# An antibody Fv against the ribonuclease P protein component

The binder covers a surface of the ribonuclease P protein component from Verrucomicrobiota that is built from helices, neighbouring strands and loops. Arginines and lysines are plentiful there, mixed with polar and hydrophobic side chains.

Target sequence: MRLSRKHSMTQRSQFHGVRKNGRSKAGRFLILSTLEDEALPHPMVGFITTRKVGKAHDRNLLRRRFRAILQRHGDELANPRRYLVTIPRRGAADASFAELEKDWLKQARRLGLLDSE

Starting Fv: VH: QVQLVESGGGVVRPGRSLRLSCAASGFTFSSYSMNWVRQAPGKGLEWVAYIGDTGKFKYYRDSVKGRFTISRDDSKNTLYLQMNSLRTEDTAVYYCARINNDDEEYYYITAGMDVWGLGTTVTVSS VL: DIVMTQSPLSLSVTPGEPASISCRSSQSLLDIDGLIWLDWYLQKPGHSPQLLIYLLSKRFSGVPDRFSGSGSGTEYTLKISRVEAEDVGVYYCMQDLGTTVTFGQGTKLEIK

Modelled complex:
């Protein structure tokens, strides 16, 4: 799946809406939150990277890695009409890409986001 | 100067309707989520409804759900509260409030009602 | 709904002395993201409410540093290190964790 600017969550009420109405699962390195919305033409993706997870370089690296994970697995979404918010936890900046990907997929499965096939 | 001014309050009998307005000035209204909060005479604060900056997400306290509708018109910088089937327990001063979005530490997290109007009074009595 | 219970409901304080207001929630206000969704508001006599503290301990811009918020679990505290005459009014805690928002019943602060 190719992610472009149109997929980016840019409005604070979108993040607020996912917090209020969505569902979340916390893993070792990240929290994955989601909210379905049948009015969406494609997934909307967002990241909440606070200073608690690292300096600016670390936060930029994490955003690039999570975008790469979403691009690899976005076509596996059972319902692509949703918001997806990824929130790195303490220690995420020191994890390998493979560790982040494994954790993301685990939380996505726990949320029922992926096709079971 | 950042300002919120409520209007449209009045005295009505139970079962009637009122529409409250909140006129915003001095800031980019379309960038902010908004609340309505009410205060019955001699009582504390009670949250009524929320609307997101896009107008898409709306939440209501249970006691007004189905009777009250929050809306916004960004071209007029105005927040609305349509109140139908009014009850005596809806008697209160109604405030509109802006939700703070200036905290850079918590990227895309909004918390705190940082600007409040002066309120408009709604009295529902037989 | 999350019930917010304040204590005391009223207090009288000598100017220059500290004051402490407690707020208890019926469940933890700690969200999965590690944030505690608790605010403090002051309503001065004859005025609209004003924001003091948000997200447990963050002081809103322009609020004097004599105001501080803290807490853990279901117990939260607003402290005023030195009460001034302008601090008179009703203090409310508020939770914003879920889709419903609830206030405490208020604590009236008076000057002796």
């Amino acid at each position: 799946m190719r992610l472009s600017r149109k997929h980016s969550m840019t409005q604070r009420s979108q993040f607020h809406g996912v917090r209020k109405n969505g569902r979340s699962k916390a893993g070792r390195f990240l929290i994955l939150s989601t909210l379905e919305d049948e009015a969406l033409p494609h997934p909307m993706v967002g990241f909440i990277t606070t200073r608690k997870v690292g300096k600016a370089h670390d936060r930029n690296l994490l955003r690039r890695r999570f975008r790469a994970i979403l691009q690899r697995h976005g076509d596996e979404l059972a319902n692509p009409r949703r918001y997806l918010v990824t929130i790195p936890r303490r220690g995420a900046a020191d994890a390998s890409f493979a560790e982040l990907e494994k954790d993301w997929l685990k939380q996505a499965r726990r949320l029922g986001l992926l096709d079971s096939e | 100067q950042v300002q919120l001014v409520e209007s449209g309050g009045g005295v009505v009998r139970p079962g009637r309707s009122l529409r409250l307005s909140c006129a915003a000035s001095g800031f980019t209204f379309s960038s902010y989520s908004m609340n309505w909060v009410r205060q019955a005479p001699g009582k504390g604060l009670e949250w009524v409804a929320y609307i997101g900056d896009t107008g898409k997400f709306k939440y209501y306290r249970d006691s007004v759900k189905g009777r009250f509708t929050i809306s916004r018109d960004d071209s007029k910088n105005t927040l609305y509260l349509q109140m139908n089937s009014l009850r005596t327990e809806d008697t209160a001063v109604y405030y509109c409030a802006r939700i703070n979005n200036d905290d850079e530490e918590y990227y895309y997290i909004t918390a705190g009602m940082d600007v409040w109007g002066l309120g408009t009074t709604v009295t529902v009595s037989s | 709904d999350i019930v917010m219970t304040q204590s005391p409901l009223s207090l009288s304080v000598t100017p220059g002395e500290p004051a402490s207001i407690s707020c208890r929630s019926s469940q933890s206000l700690l969200d999965i993201d590690g944030l505690i969704w608790l605010d403090w508001y002051l309503q001065k006599p004859g005025h609209s409410p004003q924001l003091l503290i948000y997200l447990l301990s963050k002081r809103f811009s322009g609020v004097p540093d004599r105001f501080s918020g803290s807490g853990s679990g279901t117990e939260y505290t607003l402290k005023i290190s030195r009460v001034e005459a302008e601090d008179v009014g009703v203090y409310y805690c508020m939770q914003d964790l879920g889709t419903t928002v609830t206030f405490g019943q208020g604590t009236k602060l008076e000057i002796k």

All structures here are computer models, and the effects on binding are predicted from them, not measured. Residues are numbered sequentially along each chain, not by an antibody convention. Each step alters the working design, meaning the best design so far, and is compared with it.

## 1. Heavy-chain F57V

Heavy-chain F57, in CDR-H2, rests against target S13, G17, L35 and Y83. If F57V is introduced, binding is predicted to weaken.

The variant cannot be placed reliably on the target, so its contacts are unknown. Valine is probably too short to cover the patch that the ring spans. Phenylalanine stays.

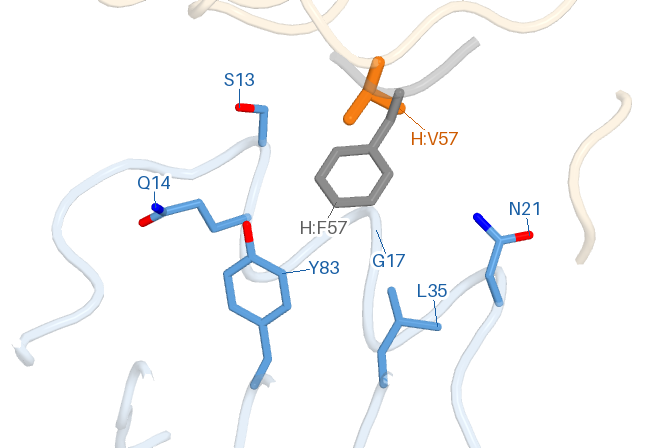
Heavy-chain F57V, with the old side chain in gray, the new one in orange, and target S13, Q14, G17, N21, L35 and Y83 in blue. In every panel, a dashed line is a polar contact in that particular model; the description keeps to bonds found in a majority of the models.

## 2. Light-chain V101A

Light-chain V101, in CDR-L3, only grazes target K20. What happens to predicted binding with V101A is that it goes down.

No dependable pose emerges, and so faint a contact hardly explains the loss. Valine may help to support its own loop, and it is retained.

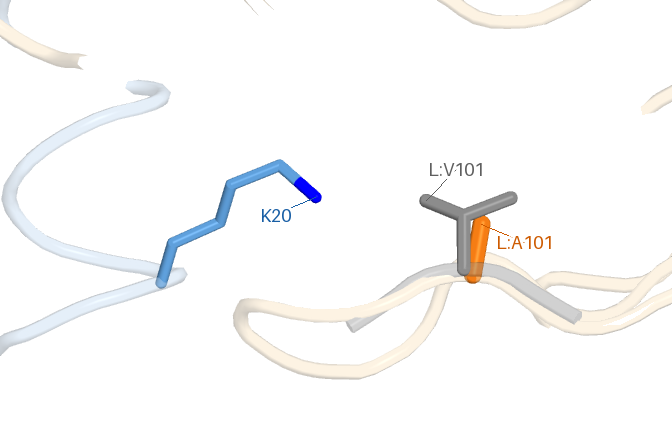
Light-chain V101A beside target K20.

## 3. Heavy-chain D53L

Heavy-chain D53, in CDR-H2, forms a hydrogen bond with target S13. In the modelled complex, the D53L variant is predicted to bind less favorably than the working design.

Its position on the target is uncertain. Leucine is close to aspartate in size, but its side chain cannot accept a hydrogen bond, which is a plausible cause. The change is dropped.

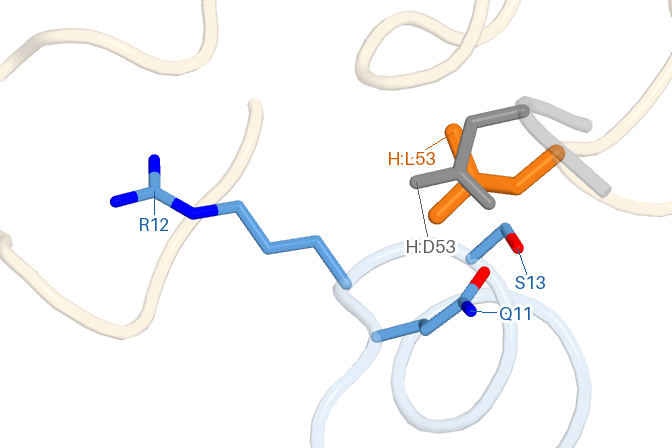
Heavy-chain D53L, laid onto the working design's pose, with target Q11, R12 and S13.

## 4. Heavy-chain D53Q

Glutamine puts a neutral amide in place of the carboxylate that bonds to target S13. If heavy-chain D53Q is introduced, binding is expected to weaken.

Again the model gives no trustworthy pose. Polarity alone appears insufficient, so the length or charge of aspartate may matter. The working design is unchanged.

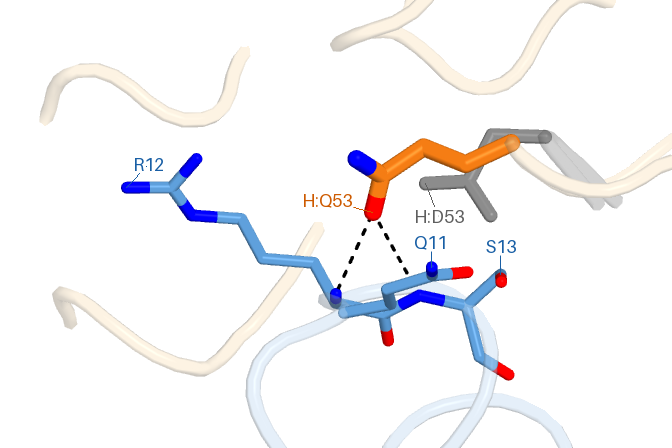
Heavy-chain D53Q near target Q11, R12 and S13.

## 5. Light-chain W37E

Light-chain W37, in CDR-L1, lies against target R19. With W37E, predicted binding goes down.

The variant has no well-defined pose, and thus no evidence of a salt bridge. An indole offers arginine a broad face for cation–π contact, which an opposite charge apparently does not replace. Tryptophan remains.

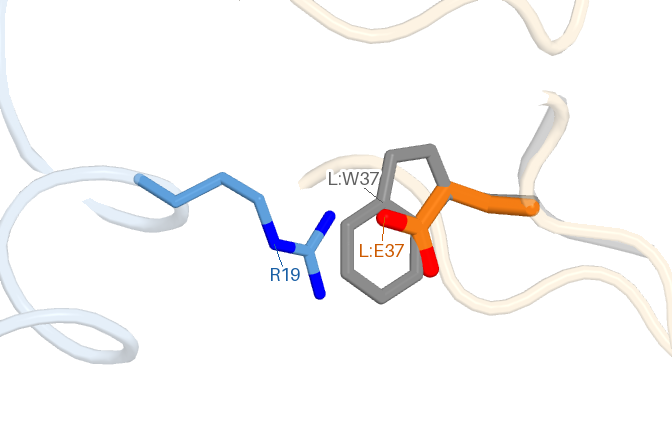
Light-chain W37E, superimposed on the working design's pose, with target R19.

## 6. Heavy-chain D53G

Glycine removes the side chain through which heavy-chain D53 reaches target S13. In simulations of the complex, the D53G variant is predicted to bind less favorably than the working design.

Its contacts cannot be assigned with confidence. Hydrophobic, amide and minimal replacements all fall short, which suggests a specific need for the short carboxylate. Aspartate is kept.

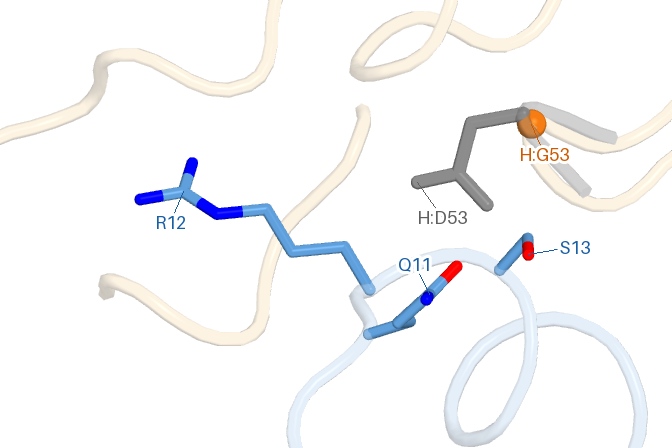
Heavy-chain D53G, laid onto the working design's pose, with target Q11, R12 and S13.

## 7. Heavy-chain Y107D

Heavy-chain Y107, in CDR-H3, makes only glancing contact with target F47. If Y107D is introduced, binding is predicted to improve greatly.

The aspartate forms a hydrogen bond with target T49. Elsewhere, heavy-chain Y106 gains a hydrogen bond to target K52, and light-chain I32 settles against target K25. A small acidic acceptor probably suits this basic region better than an underused ring. Y107D enters the working design.

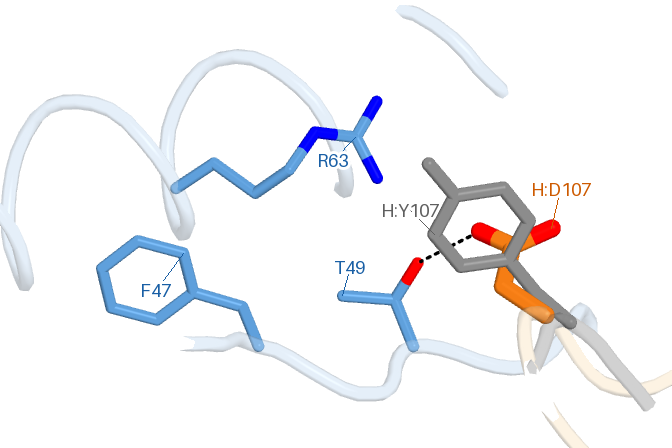
Heavy-chain Y107D with target F47, T49 and R63.

## 8. Heavy-chain Y108L

The next residue in CDR-H3, heavy-chain Y108, presses against target T10, R12 and F15. What happens to computed binding with Y108L is that it falls sharply.

Leucine keeps only the contact with target F15, and heavy-chain N101 loses its backbone hydrogen bond to target R12. The larger ring seems both to cover the patch and to steady the loop. Tyrosine stays.

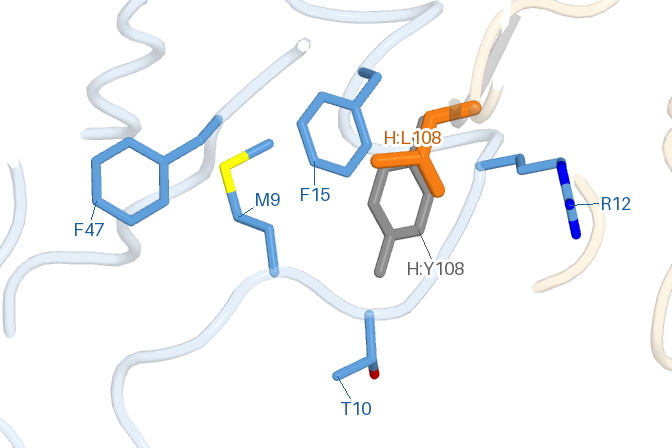
Heavy-chain Y108L among target M9, T10, R12, F15 and F47.

## 9. Light-chain W37N

Asparagine substitutes a small amide for the light-chain indole that rests on target R19. In the modelled complex, the W37N variant is expected to bind far less favorably than the working design.

No reliable pose is found. Both glutamate and asparagine give up the aromatic face, making its loss the likely common cause. The change is set aside.

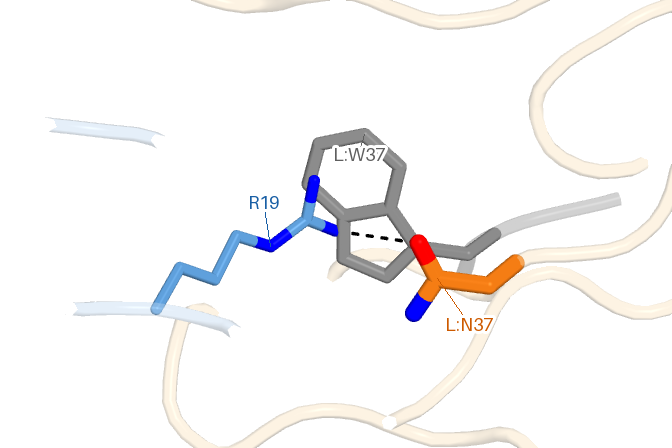
Light-chain W37N beside target R19.

## 10. Light-chain G98Q

Light-chain G98, in CDR-L3, forms a hydrogen bond to target K20 through its backbone. If G98Q is introduced, binding is expected to improve.

Glutamine preserves that bond and adds no contact of its own. Heavy-chain F57 gains packing against target Q14, while heavy-chain Y59 loses its packing against target K20. These shifts do not clearly explain the gain, though replacing glycine may stiffen the loop. G98Q is carried forward.

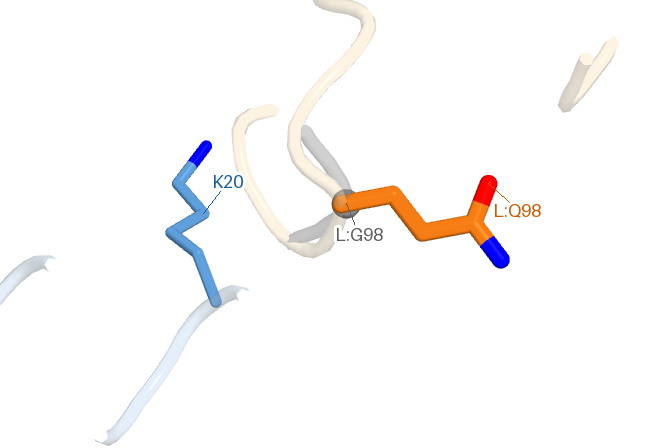
Light-chain G98Q with target K20.

## 11. Light-chain D31G

Light-chain D31, in CDR-L1, just brushes target R19. With D31G, predicted binding declines.

Glycine makes no consistent target contact. Light-chain T99 gains a hydrogen bond to target N21, but light-chain I32 loses packing against target K25 and A26, as does heavy-chain Y108 against target R12. A more flexible CDR-L1 may position its isoleucine less well. Aspartate remains.

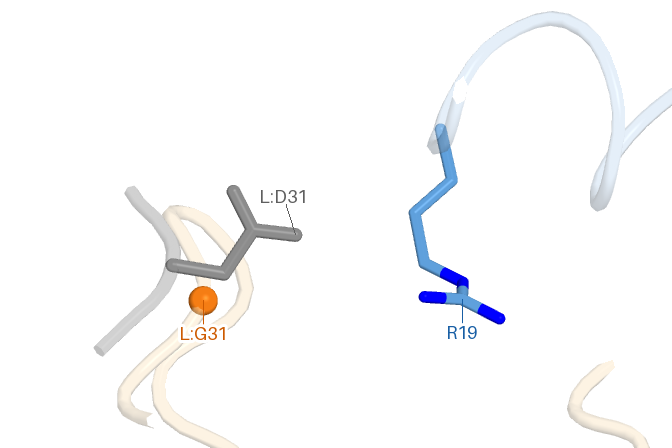
Light-chain D31G near target R19.

## 12. Heavy-chain D107S

In the working design, heavy-chain D107 now has a salt bridge with target R63 as well as its hydrogen bond to target T49. In simulations, the D107S variant is predicted to bind less favorably than that design.

Serine makes neither interaction and scarcely reaches target I48. Heavy-chain I109 gains packing against that same residue, apparently too little to compensate. The change is not adopted.

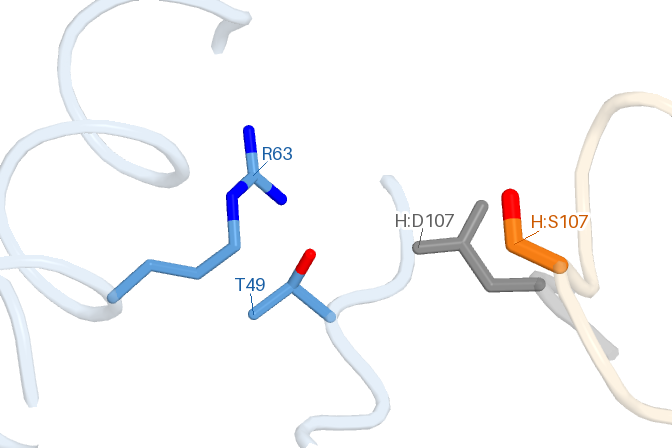
Heavy-chain D107S with target T49 and R63.

## 13. Heavy-chain D107T

Threonine offers a hydroxyl and a methyl group where heavy-chain D107 engages target T49 and R63. If D107T is introduced, binding is predicted to weaken.

Threonine only skims target R12 and I48. Since neither small hydroxyl residue matches aspartate, the benefit in step 7 probably depends on the carboxylate and goes beyond removing a bulky ring. Aspartate stays.

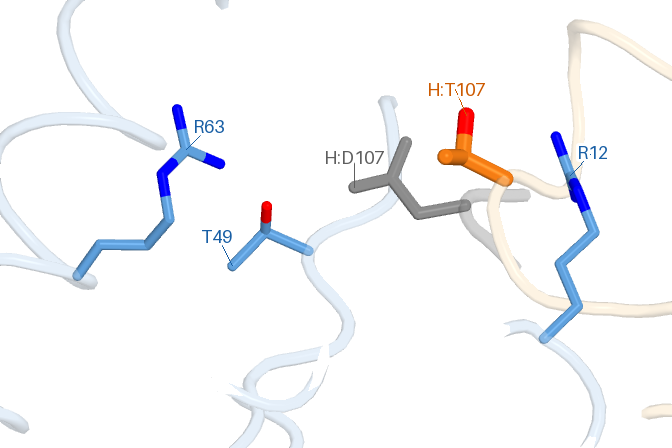
Heavy-chain D107T with target R12, T49 and R63.

## 14. Light-chain I32F

Light-chain I32, in CDR-L1, nestles against the target strand residues S24, K25, A26 and I31. What happens to predicted binding with I32F is that it drops steeply.

Phenylalanine retains only target S24 and I31, although light-chain D31 gains a salt bridge with target R19. The flat ring likely fits this patch less closely than a compact, branched side chain. Isoleucine is retained.

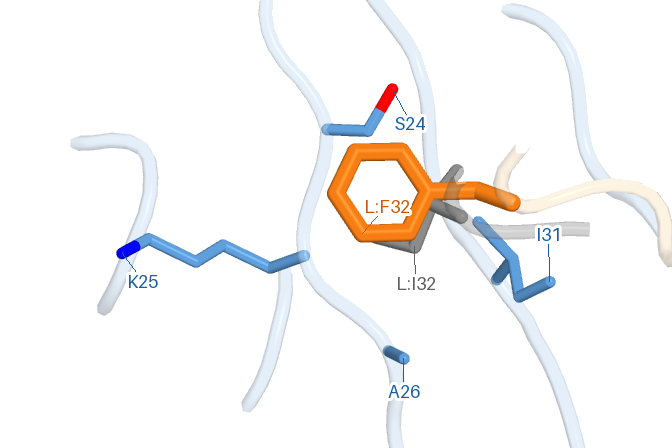
Light-chain I32F against target S24, K25, A26 and I31.

## 15. Light-chain D33T

Light-chain D33, also in CDR-L1, has marginal contact with target I31. In the modelled complex, the D33T variant is predicted to bind more favorably than the working design.

Threonine packs against that isoleucine, and its methyl group is plausibly a better neighbour for hydrocarbon than a charge is. CDR-H3 adjusts too: heavy-chain D103 gains a salt bridge with target R12, and heavy-chain D107 pairs backbone to backbone with target T49, while heavy-chain N101 loses its backbone bond to target R12. D33T joins the working design.

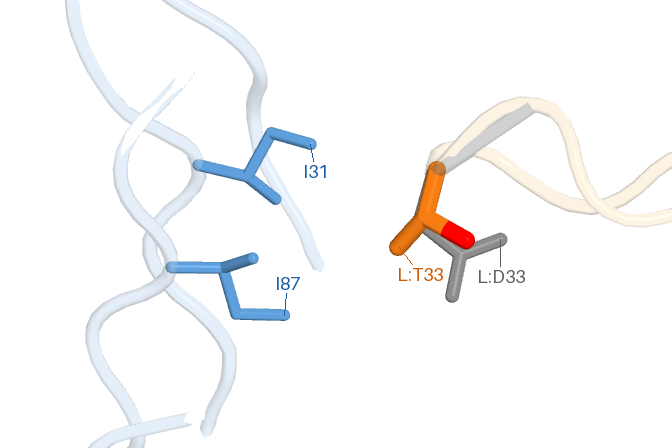
Light-chain D33T with target I31 and I87.

## 16. Heavy-chain N101R

Heavy-chain N101, in CDR-H3, lies against target R12. If N101R is introduced, binding is expected to stay about the same.

Arginine keeps the packing but brings two positive charges together. Light-chain D96 meanwhile gains a salt bridge with target R19, which may offset the repulsion. The working design keeps asparagine.

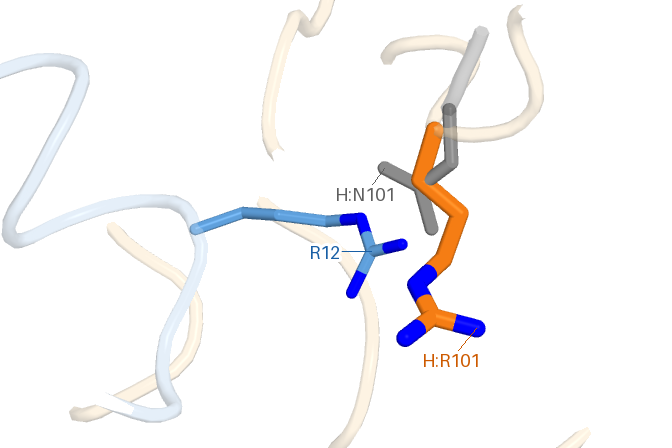
Heavy-chain N101R beside target R12.

## 17. Heavy-chain T54G

Heavy-chain T54, in CDR-H2, leans on target Q11. With T54G, predicted binding goes up.

Glycine hardly contacts that glutamine, but neighbouring heavy-chain D53 now packs against target Q11 and R12 and adds a backbone hydrogen bond to target S13. Light-chain D96 loses its backbone bond to target K20. Glycine probably supplies the room or backbone freedom for CDR-H2 to seat its aspartate more closely. T54G is adopted.

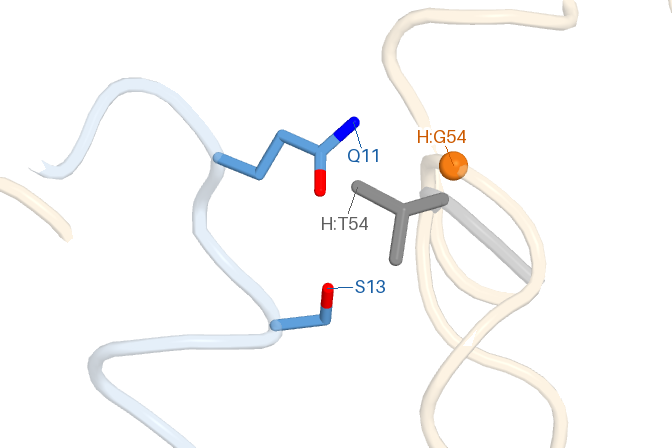
Heavy-chain T54G with target Q11 and S13.

## The resulting design

The best design carries heavy-chain T54G+Y107D and light-chain D33T+G98Q. It is predicted to bind far better than the starting Fv, and its interface is modelled with confidence.

Final Fv: VH: QVQLVESGGGVVRPGRSLRLSCAASGFTFSSYSMNWVRQAPGKGLEWVAYIGDGGKFKYYRDSVKGRFTISRDDSKNTLYLQMNSLRTEDTAVYYCARINNDDEEYDYITAGMDVWGLGTTVTVSS VL: DIVMTQSPLSLSVTPGEPASISCRSSQSLLDITGLIWLDWYLQKPGHSPQLLIYLLSKRFSGVPDRFSGSGSGTEYTLKISRVEAEDVGVYYCMQDLQTTVTFGQGTKLEIK

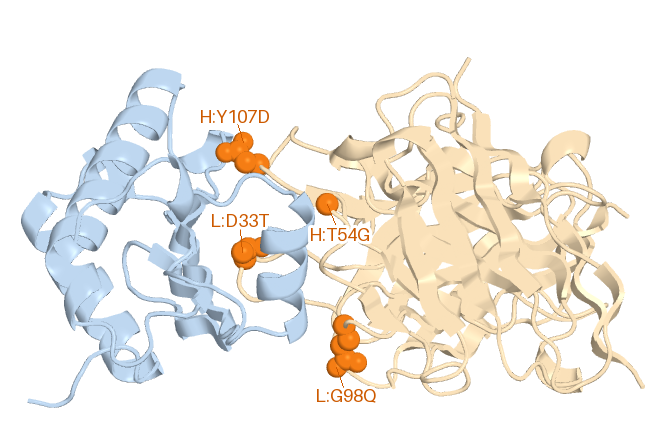
The whole final complex, with the target in pale blue, the binder in pale orange and the side chains that differ from the start as orange spheres.

## What this target asks of a binder

The predictions favor short carboxylates at two sites. Heavy-chain D53 forms hydrogen bonds with target R12 and S13, while heavy-chain D107 bonds to target T49 and makes salt bridges with target R51 and R63. Heavy-chain D103 and E105 and light-chain D96 add further salt bridges in the final model, though no step tests them.

Aromatic rings are favored at heavy-chain F57, over target S13, G17 and Y83, at heavy-chain Y108, against target F15, and at light-chain W37, against target R19. Around target I31, the preference is for compact, branched side chains, namely light-chain I32 and T33.

Supporting positions need individual treatment. Glycine is favored over threonine at heavy-chain 54, yet it trails glutamine at light-chain 98 and aspartate at light-chain 31. Light-chain 101 does better with valine than alanine despite little direct contact.

The predictions argue against trading the three rings for smaller side chains, neutralizing either anchoring aspartate, or placing phenylalanine at light-chain 32. Even on this basic surface they favor acid selectively: it suits sites with well-placed polar partners, but is disfavored beside target I31 or in place of the tryptophan on target R19.